# Substitutions in a nanobody against a cupin barrel protein

The target was Cupin 2 conserved barrel domain-containing protein, from Actinomycetes.

Target sequence: MDKKSLTAAARQQLKLAASATSGRSSQTLYGGHTHSLRQTLIALTAGQSLAEHETHGEATLQVLTGTLILICGTNEWKGSPGDLLVIPSARHSVKAIDDAVFLLTVAK

Starting nanobody, numbered sequentially along the chain: QVQLVETGGGLVQPGGSLRLSCAASGFFFYAYDMGWARQVPGKGLEWVSRIDFQGDPSYQDSVKGRFTISRDNAKSTVYLQMNSLKPEDTAVYYCAKEIVRYRSRRWLWGQGTQVTVSS

A model of the two together, with the target as the first chain:
């Protein structure tokens, strides 16, 4: 049985992001080329962003720590710890307001 | 849609002051870096001042000490207080909003407001 603490993983990813020149870090927690489901933990230090990405399939963004903005076209949604954002369109970007960690889930 | 509307330009004598305002709408203003650039006649667009989403300002050397950028997140407005104006400050001034879509940093510009400093 595989078990992962999202709380512990989030703290570790923030430490990695804080020491990275980009202010970003990520870790795939589940998935790969043979899986339909992919779950990636992403950390951004305050003010950092992820440029526009396209996903093929259903996707959600679960905020674990900090606050962020999910951007899709002209629409924006604020995410706070405990929020689940359902990504409504294939193309989206993210900006961190605080040091933030979120779980991105994609079902291909 | 995102709108940036500059006001407060005009004609002023050397040594005078003007306060520019940029009213922003269509986005979560508090989350974005903002700024002012200017188009001097016969020259390209140049940065004047920037203010990050946390309120920390920066200035080009030629305006430092004379211009003050500020933001009011409750009013979704960025300001440029311009004091001790000189003829070389004559330009069209543009409000700028950070765009995070791209890997390289890009900016969205307003319509601009004319500032003329003349005797």
């Amino acid at each position: 049985m595989d078990k992962k603490s999202l709380t512990a993983a989030a703290r570790q990813q923030l430490k990695l992001a804080a020491s990275a020149t980009s202010g970003r870090s990520s870790q795939t927690l589940y998935g790969g080329h043979t899986h339909s489901l992919r779950q990636t933990l992403i950390a951004l230090t305050a003010g950092q962003s992820l440029a526009e990405h396209e996903t093929h399939g259903e996707a959600t963004l679960q905020v674990l720590t900090g606050t962020l903005i999910l951007i899709c076209g002209t629409n924006e949604w604020k995410g706070s710890p405990g929020d689940l954002l359902v990504i409504p369109s294939a193309r989206h970007s993210v900006k961190a307001i605080d040091d933030a960690v979120f779980l991105l889930t994609v079902a291909k | 849609q995102v709108q940036l509307v500059e006001t407060g330009g005009g004609l002023v004598q050397p040594g005078g002051s003007l306060r520019l305002s940029c009213a922003a709408s269509g986005f979560f203003f508090y989350a974005y870096d903002m700024g002012w650039a200017r188009q001097v006649p016969g020259k390209g667009l140049e940065w004047v001042s920037r203010i990050d989403f946390q309120g920390d300002p920066s200035y080009q050397d030629s305006v430092k000490g004379r211009f003050t950028i500020s933001r009011d997140n409750a009013k979704s407005t960025v300001y440029l207080q311009m004091n001790s104006l000189k003829p070389e400050d004559t330009a069209v001034y543009y409000c700028a909003k950070e765009i995070v879509r791209y890997r390289s940093r890009r900016w969205l510009w307003g319509q601009g407001t004319q500032v003329t400093v003349s005797s």

Every structure and every verdict on binding came from computational prediction, not measurement.

## Step 1: Arginine for Gln54, proline for Arg105

With arginine in place of Gln54 and proline in place of Arg105, the binder was predicted to bind far more tightly than the starting design, which had no reliable placement on the target. Arg54, in CDR2, hydrogen-bonded to the backbone of target Ala46, while Pro105, in CDR3, made no lasting contact. Either could have helped, and both entered the template, the best design so far.

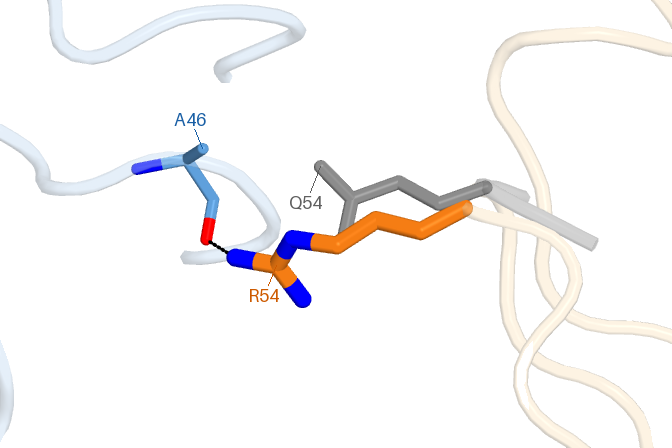
Arginine in place of Gln54 near target Ala46, with the old side chain gray, the new one orange and the target blue. Only one of the repeated predictions is pictured each time, with dashes for its possible hydrogen bonds; the text follows the consensus of the predictions, so the two can differ.

## Step 2: Methionine for Tyr30, phenylalanine for Arg103

Methionine in place of Tyr30 and phenylalanine in place of Arg103 gave a much poorer predicted binder than the template. Tyr30 in CDR1 had rested against target Ile97, and Arg103 in CDR3 against target Ala51. No credible complex remained to show which mattered.

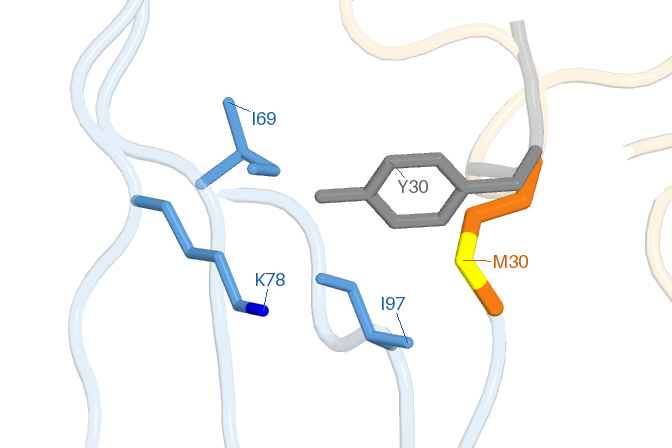
Methionine in place of Tyr30, with target Ile69, Lys78 and Ile97.

## Step 3: Glutamine for Arg54, glycine for Ser104

Carrying glutamine in place of Arg54 and glycine in place of Ser104, the binder was impaired in predicted binding. The shorter glutamine lost the hydrogen bond to target Ala46, and position 104 had no stable contact either way. Among other shifts, binder Arg101 lost its backbone bond to target Glu52. The template stood.

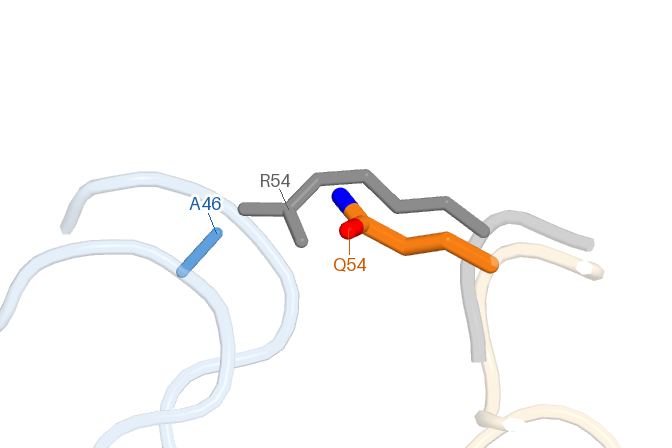
Glutamine in place of Arg54, beside target Ala46.

## Step 4: Leucine for Tyr32, tyrosine for Arg101

With leucine in place of Tyr32 and tyrosine in place of Arg101, the binder was expected to bind far less tightly. Tyr32 in CDR1 had hydrogen-bonded to target Glu76, while Arg101 in CDR3 had held target Glu52 through a salt bridge and a backbone bond. The variant could not be placed reliably and was dropped.

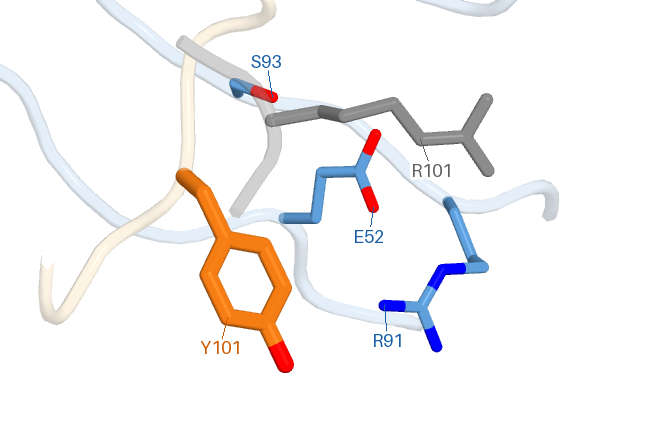
Tyrosine in place of Arg101, with target Glu52, Arg91 and Ser93.

## Step 5: Glycine for Arg101

Glycine in place of Arg101 made a better predicted binder, which became the template. The salt bridge and packing with target Glu52 disappeared, but the bond between backbones survived. Binder Val100 moved from target Ser49 onto Ile71 and Lys95, suggesting that a small, flexible neighbor let it find a more hydrophobic seat.

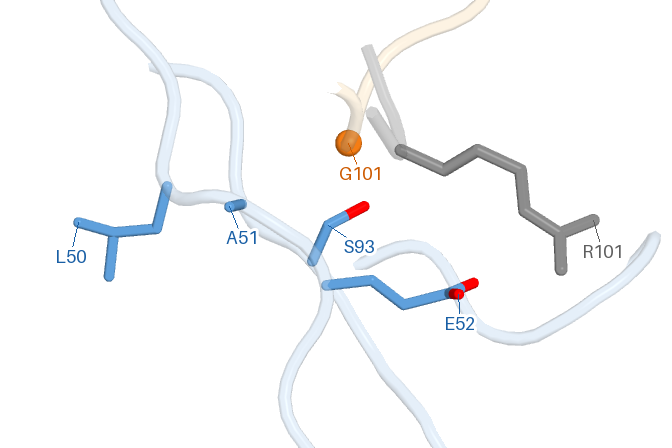
Glycine in place of Arg101, with target Leu50, Ala51, Glu52 and Ser93.

## Step 6: Phenylalanine for Tyr30, histidine for Tyr32

Carrying phenylalanine in place of Tyr30 and histidine in place of Tyr32, the binder was essentially unchanged in computed binding. Phe30 gained packing against target Ile97. His32 kept the hydrogen bond to target Glu76 but gave up tyrosine's packing there and on Ile69. Gains and losses may have cancelled, and the template stayed.

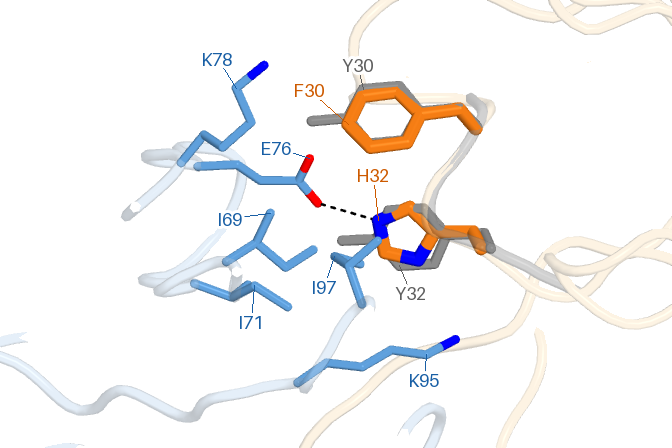
Histidine and phenylalanine in place of Tyr32 and Tyr30, near target Ile69, Glu76 and Ile97.

## Step 7: Tyrosine for Phe53

With tyrosine in place of Phe53, the binder was predicted to bind about as tightly as the template. This CDR2 residue now hydrogen-bonded to the backbone of target Gly47 and Ile97, but binder Arg54 lost its bond to target Ala46, perhaps offsetting the gain. The variant was set aside.

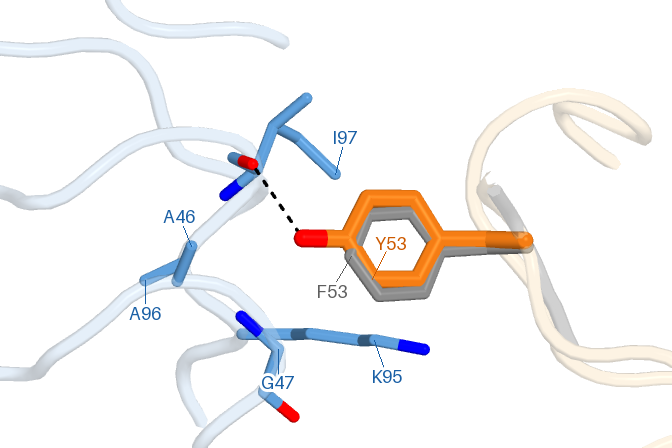
Tyrosine in place of Phe53, with target Ala46, Gly47, Lys95 and Ile97.

## Step 8: Tyrosine for Phe28, phenylalanine for Tyr30

Tyrosine in place of Phe28 and phenylalanine in place of Tyr30 yielded a poorer modelled binder, which was not kept. In CDR1, Tyr28 retained the contacts with target Ile69, Glu76 and Trp77 and added Lys78, while Phe30 reached target Ile97. These contacts did not explain the decline.

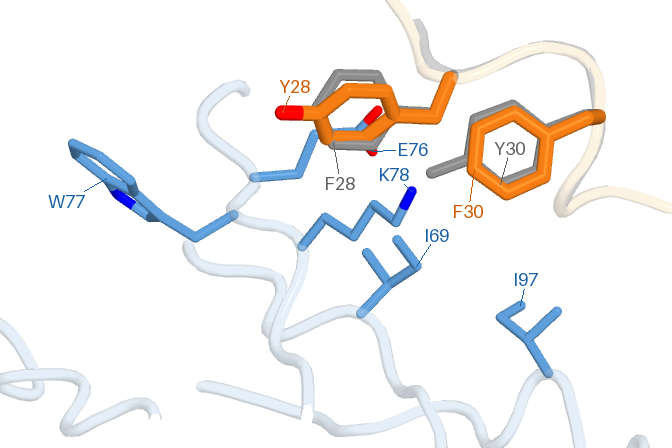
Tyrosine and phenylalanine in place of Phe28 and Tyr30, near target Ile69, Trp77, Lys78 and Ile97.

## Step 9: Isoleucine for Tyr32, lysine for Gly101

Carrying isoleucine in place of Tyr32 and lysine in place of Gly101, the binder was severely impaired in predicted binding and had no convincing placement. Isoleucine's side chain could not supply the hydrogen bond to target Glu76, and lysine restored bulk beside target Glu52. Either might have contributed, and neither was kept.

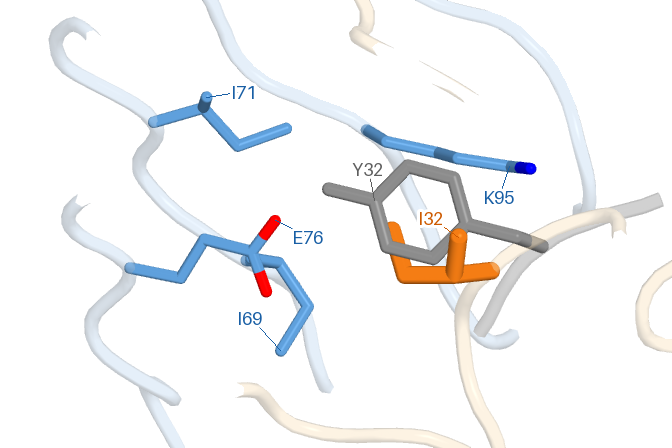
Isoleucine in place of Tyr32, with target Ile69, Ile71, Glu76 and Lys95.

## Step 10: Isoleucine for Ala31, glutamine for Arg54

With isoleucine in place of Ala31 and glutamine in place of Arg54, the binder was computed to bind far less tightly than the template, and its position became uncertain. Ala31 in CDR1 had nestled against target Ile69, its backbone bonded to target Lys95. A branched residue may have crowded that spot, though Arg54 was removed too.

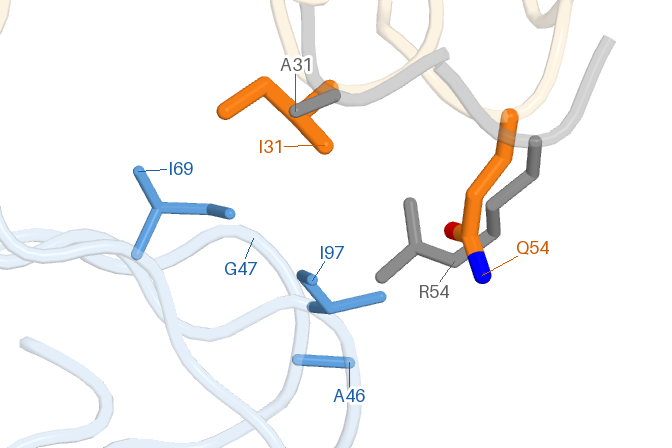
Isoleucine and glutamine in place of Ala31 and Arg54, near target Ala46, Gly47, Ile69 and Ile97.

## Step 11: Methionine for Tyr32, tyrosine for Glu98

Methionine in place of Tyr32 and tyrosine in place of Glu98 produced a far poorer predicted binder than the template, with no dependable bound structure. The pair removed both the hydrogen-bonding partner of target Glu76 and a CDR3 salt bridge to target Lys95, so their costs could not be separated.

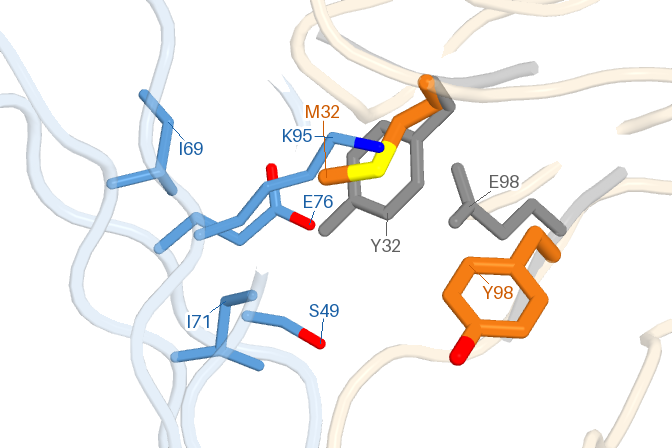
Methionine and tyrosine in place of Tyr32 and Glu98, near target Ile69, Glu76 and Lys95.

## Step 12: Serine for Ala31, leucine for Phe53

Carrying serine in place of Ala31 and leucine in place of Phe53, the binder fell far below the template in modelled binding and lacked a trustworthy placement. Serine added polarity where alanine had touched target Ile69, and leucine removed the ring that had covered target Ala46, Gly47 and Ile97. Either could have spoiled the fit.

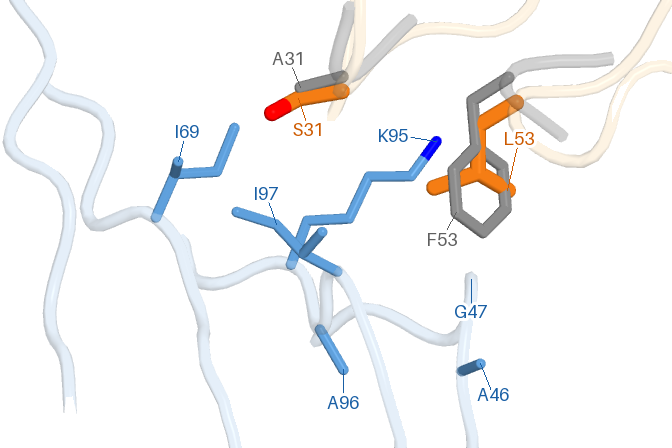
Leucine and serine in place of Phe53 and Ala31, near target Gly47, Ile69 and Ile97.

## Step 13: Histidine for Tyr32, tyrosine for Phe53

With histidine in place of Tyr32 and tyrosine in place of Phe53, the binder was predicted to bind more tightly, and it became the template. His32 hydrogen-bonded to target Glu76 and Tyr53 to the backbone of target Gly47 and Ile97, while binder Arg54 again lost its bond. Tyr53 alone had been neutral, so histidine apparently helped in this setting, although it had brought no gain alongside Phe30.

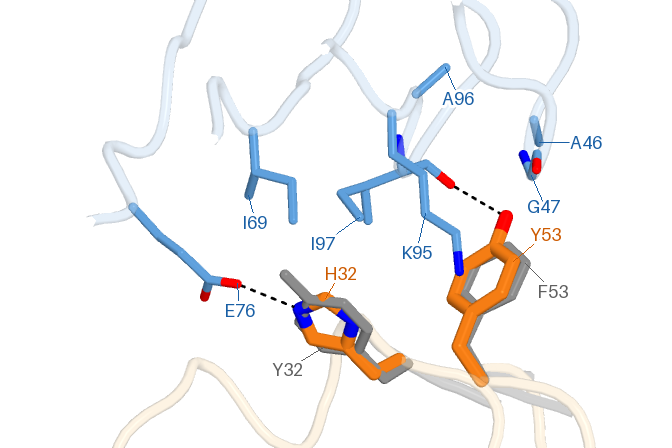
Tyrosine and histidine in place of Phe53 and Tyr32, near target Gly47, Glu76 and Ile97.

## Step 14: Serine for Tyr53

Serine in place of Tyr53 left a much poorer predicted binder than the new template. It only grazed target Gly47 and Lys95, losing tyrosine's packing and hydrogen bonds. A hydroxyl without the ring seemed unable to span this part of the interface.

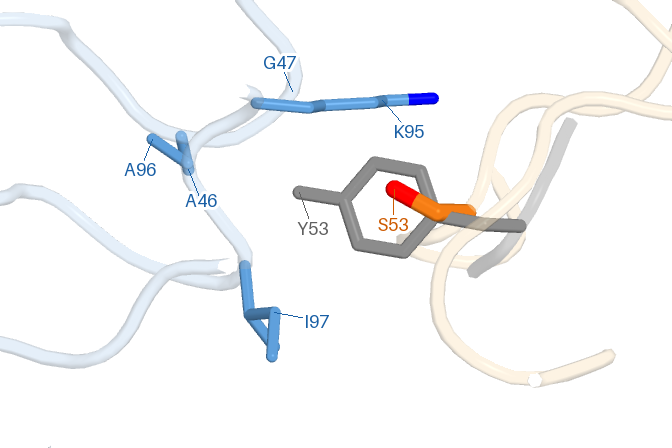
Serine in place of Tyr53, with target Gly47, Lys95 and Ile97.

## Step 15: Phenylalanine for His32, histidine for Tyr102

Carrying phenylalanine in place of His32 and histidine in place of Tyr102, the binder was greatly impaired in computed binding and was discarded. Phe32 lay against target Ile71 and Glu76 without a hydrogen bond, and binder Val100 left target Lys95. Tyr102 in CDR3 had only brushed target Glu52, making position 32 the likelier, though unproven, cause.

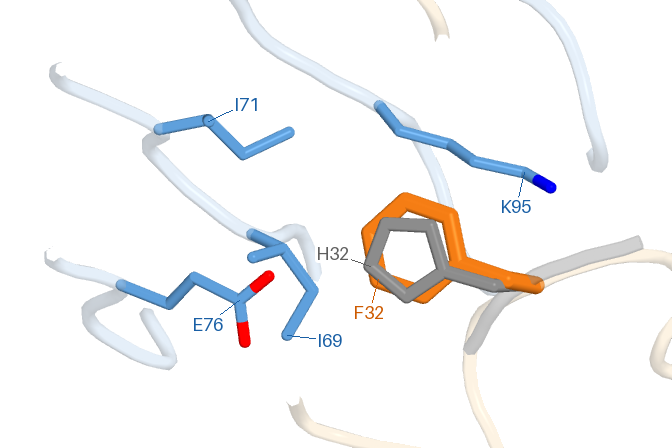
Phenylalanine in place of His32, with target Ile69, Ile71, Glu76 and Lys95.

## Step 16: Phenylalanine for Tyr53, threonine for Tyr102

With phenylalanine in place of Tyr53 and threonine in place of Tyr102, the binder was expected to bind about as tightly, so the template stayed. Phe53 kept the packing without the hydrogen bonds, Arg54 regained its bond to target Ala46, and Thr102 made no persistent contact. The ring at position 53 appeared to matter more than its hydroxyl.

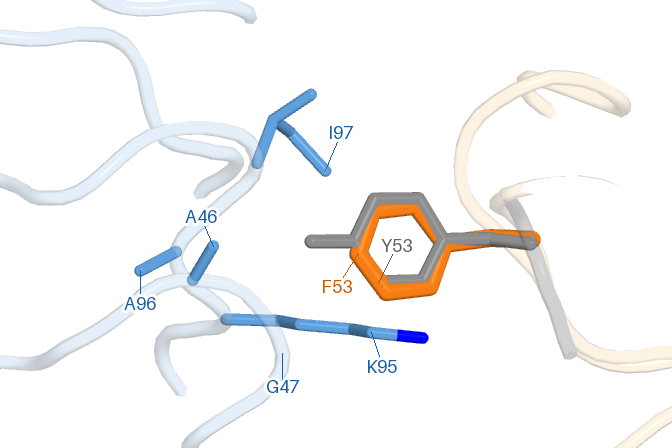
Phenylalanine in place of Tyr53, with target Ala46, Gly47, Lys95 and Ile97.

## Step 17: Leucine for Phe28, glutamate for Tyr30

Leucine in place of Phe28 and glutamate in place of Tyr30 gave a far poorer modelled binder than the template. Leu28 still held target Glu76 but lost Ile69 and Trp77, while Glu30 merely skimmed target Lys78. Lost aromatic packing was a plausible cause, though the new charge could also have hurt.

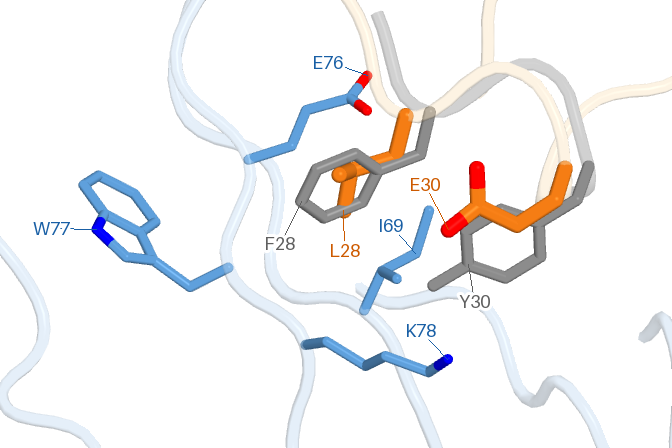
Leucine and glutamate in place of Phe28 and Tyr30, near target Ile69, Glu76, Trp77 and Lys78.

## Step 18: Serine for Gly26

Carrying serine in place of Gly26, the binder was roughly unchanged in predicted binding, and the template was retained. This CDR1 glycine had scarcely reached target Thr74, and serine found no regular partner, consistent with a peripheral position.

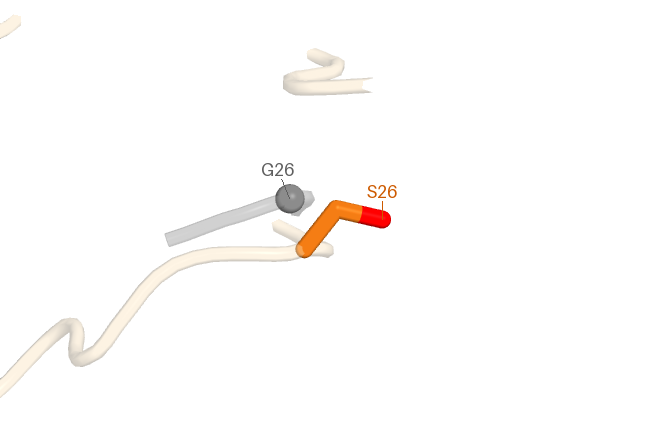
Serine in place of Gly26, with no target residue close enough to draw.

## Step 19: Threonine for Asp33, tryptophan for Arg103

With threonine in place of Asp33 and tryptophan in place of Arg103, the binder was predicted to bind far less tightly and could not be positioned with confidence. Asp33 in CDR1 had formed a salt bridge with target Lys95, whereas Arg103 had hardly met target Ala51. That pointed to the lost bridge, without excluding tryptophan's bulk. Neither substitution was kept.

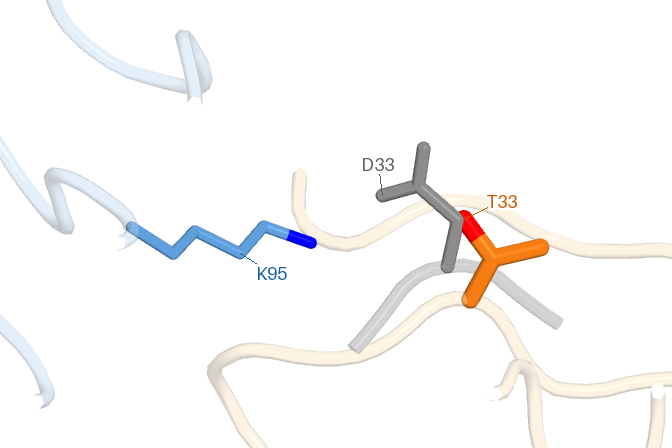
Threonine in place of Asp33, beside target Lys95.

## The final design

The best design was the template from step 13, differing from the start by His32, Tyr53, Arg54, Gly101 and Pro105. Its predicted binding was far better than the starting nanobody's, with moderate confidence in the modelled interface.

Final sequence: QVQLVETGGGLVQPGGSLRLSCAASGFFFYAHDMGWARQVPGKGLEWVSRIDYRGDPSYQDSVKGRFTISRDNAKSTVYLQMNSLKPEDTAVYYCAKEIVGYRSPRWLWGQGTQVTVSS

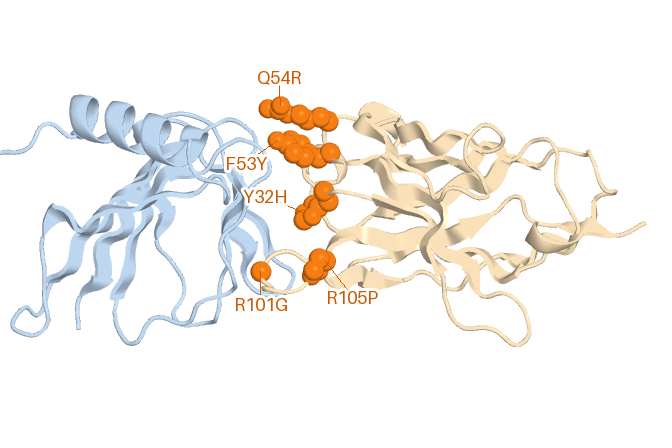
The final complex, with the target pale blue, the binder pale orange and side chains that differ from the start as orange spheres.

## What this target wanted from a binder

In CDR1, the predictions favored phenylalanine at 28 against target Ile69, Glu76 and Trp77, a small alanine at 31, and a hydrogen-bonding ring at 32 facing target Glu76, preferably histidine when paired with Tyr53. The binder's acidic Asp33 and Glu98 both paired with target Lys95.

In CDR2, they favored tyrosine or phenylalanine at 53, lying over target Gly47, Lys95 and Ile97. In CDR3, they favored glycine over arginine at 101, its backbone bonded to target Glu52, with hydrophobic Val100 against target Ile71 and Lys95. Arg54 and Pro105 together brought the first credible complex, though neither was a main contact in the end.

Serine at 53 was the clearest thing to avoid. Nonpolar residues at 32, replacement of Phe28 or Ala31, and removal of either acid also accompanied weaker predicted binding, but always alongside a second substitution. Binder positions 26 and 102 each accepted a small polar residue with little predicted effect.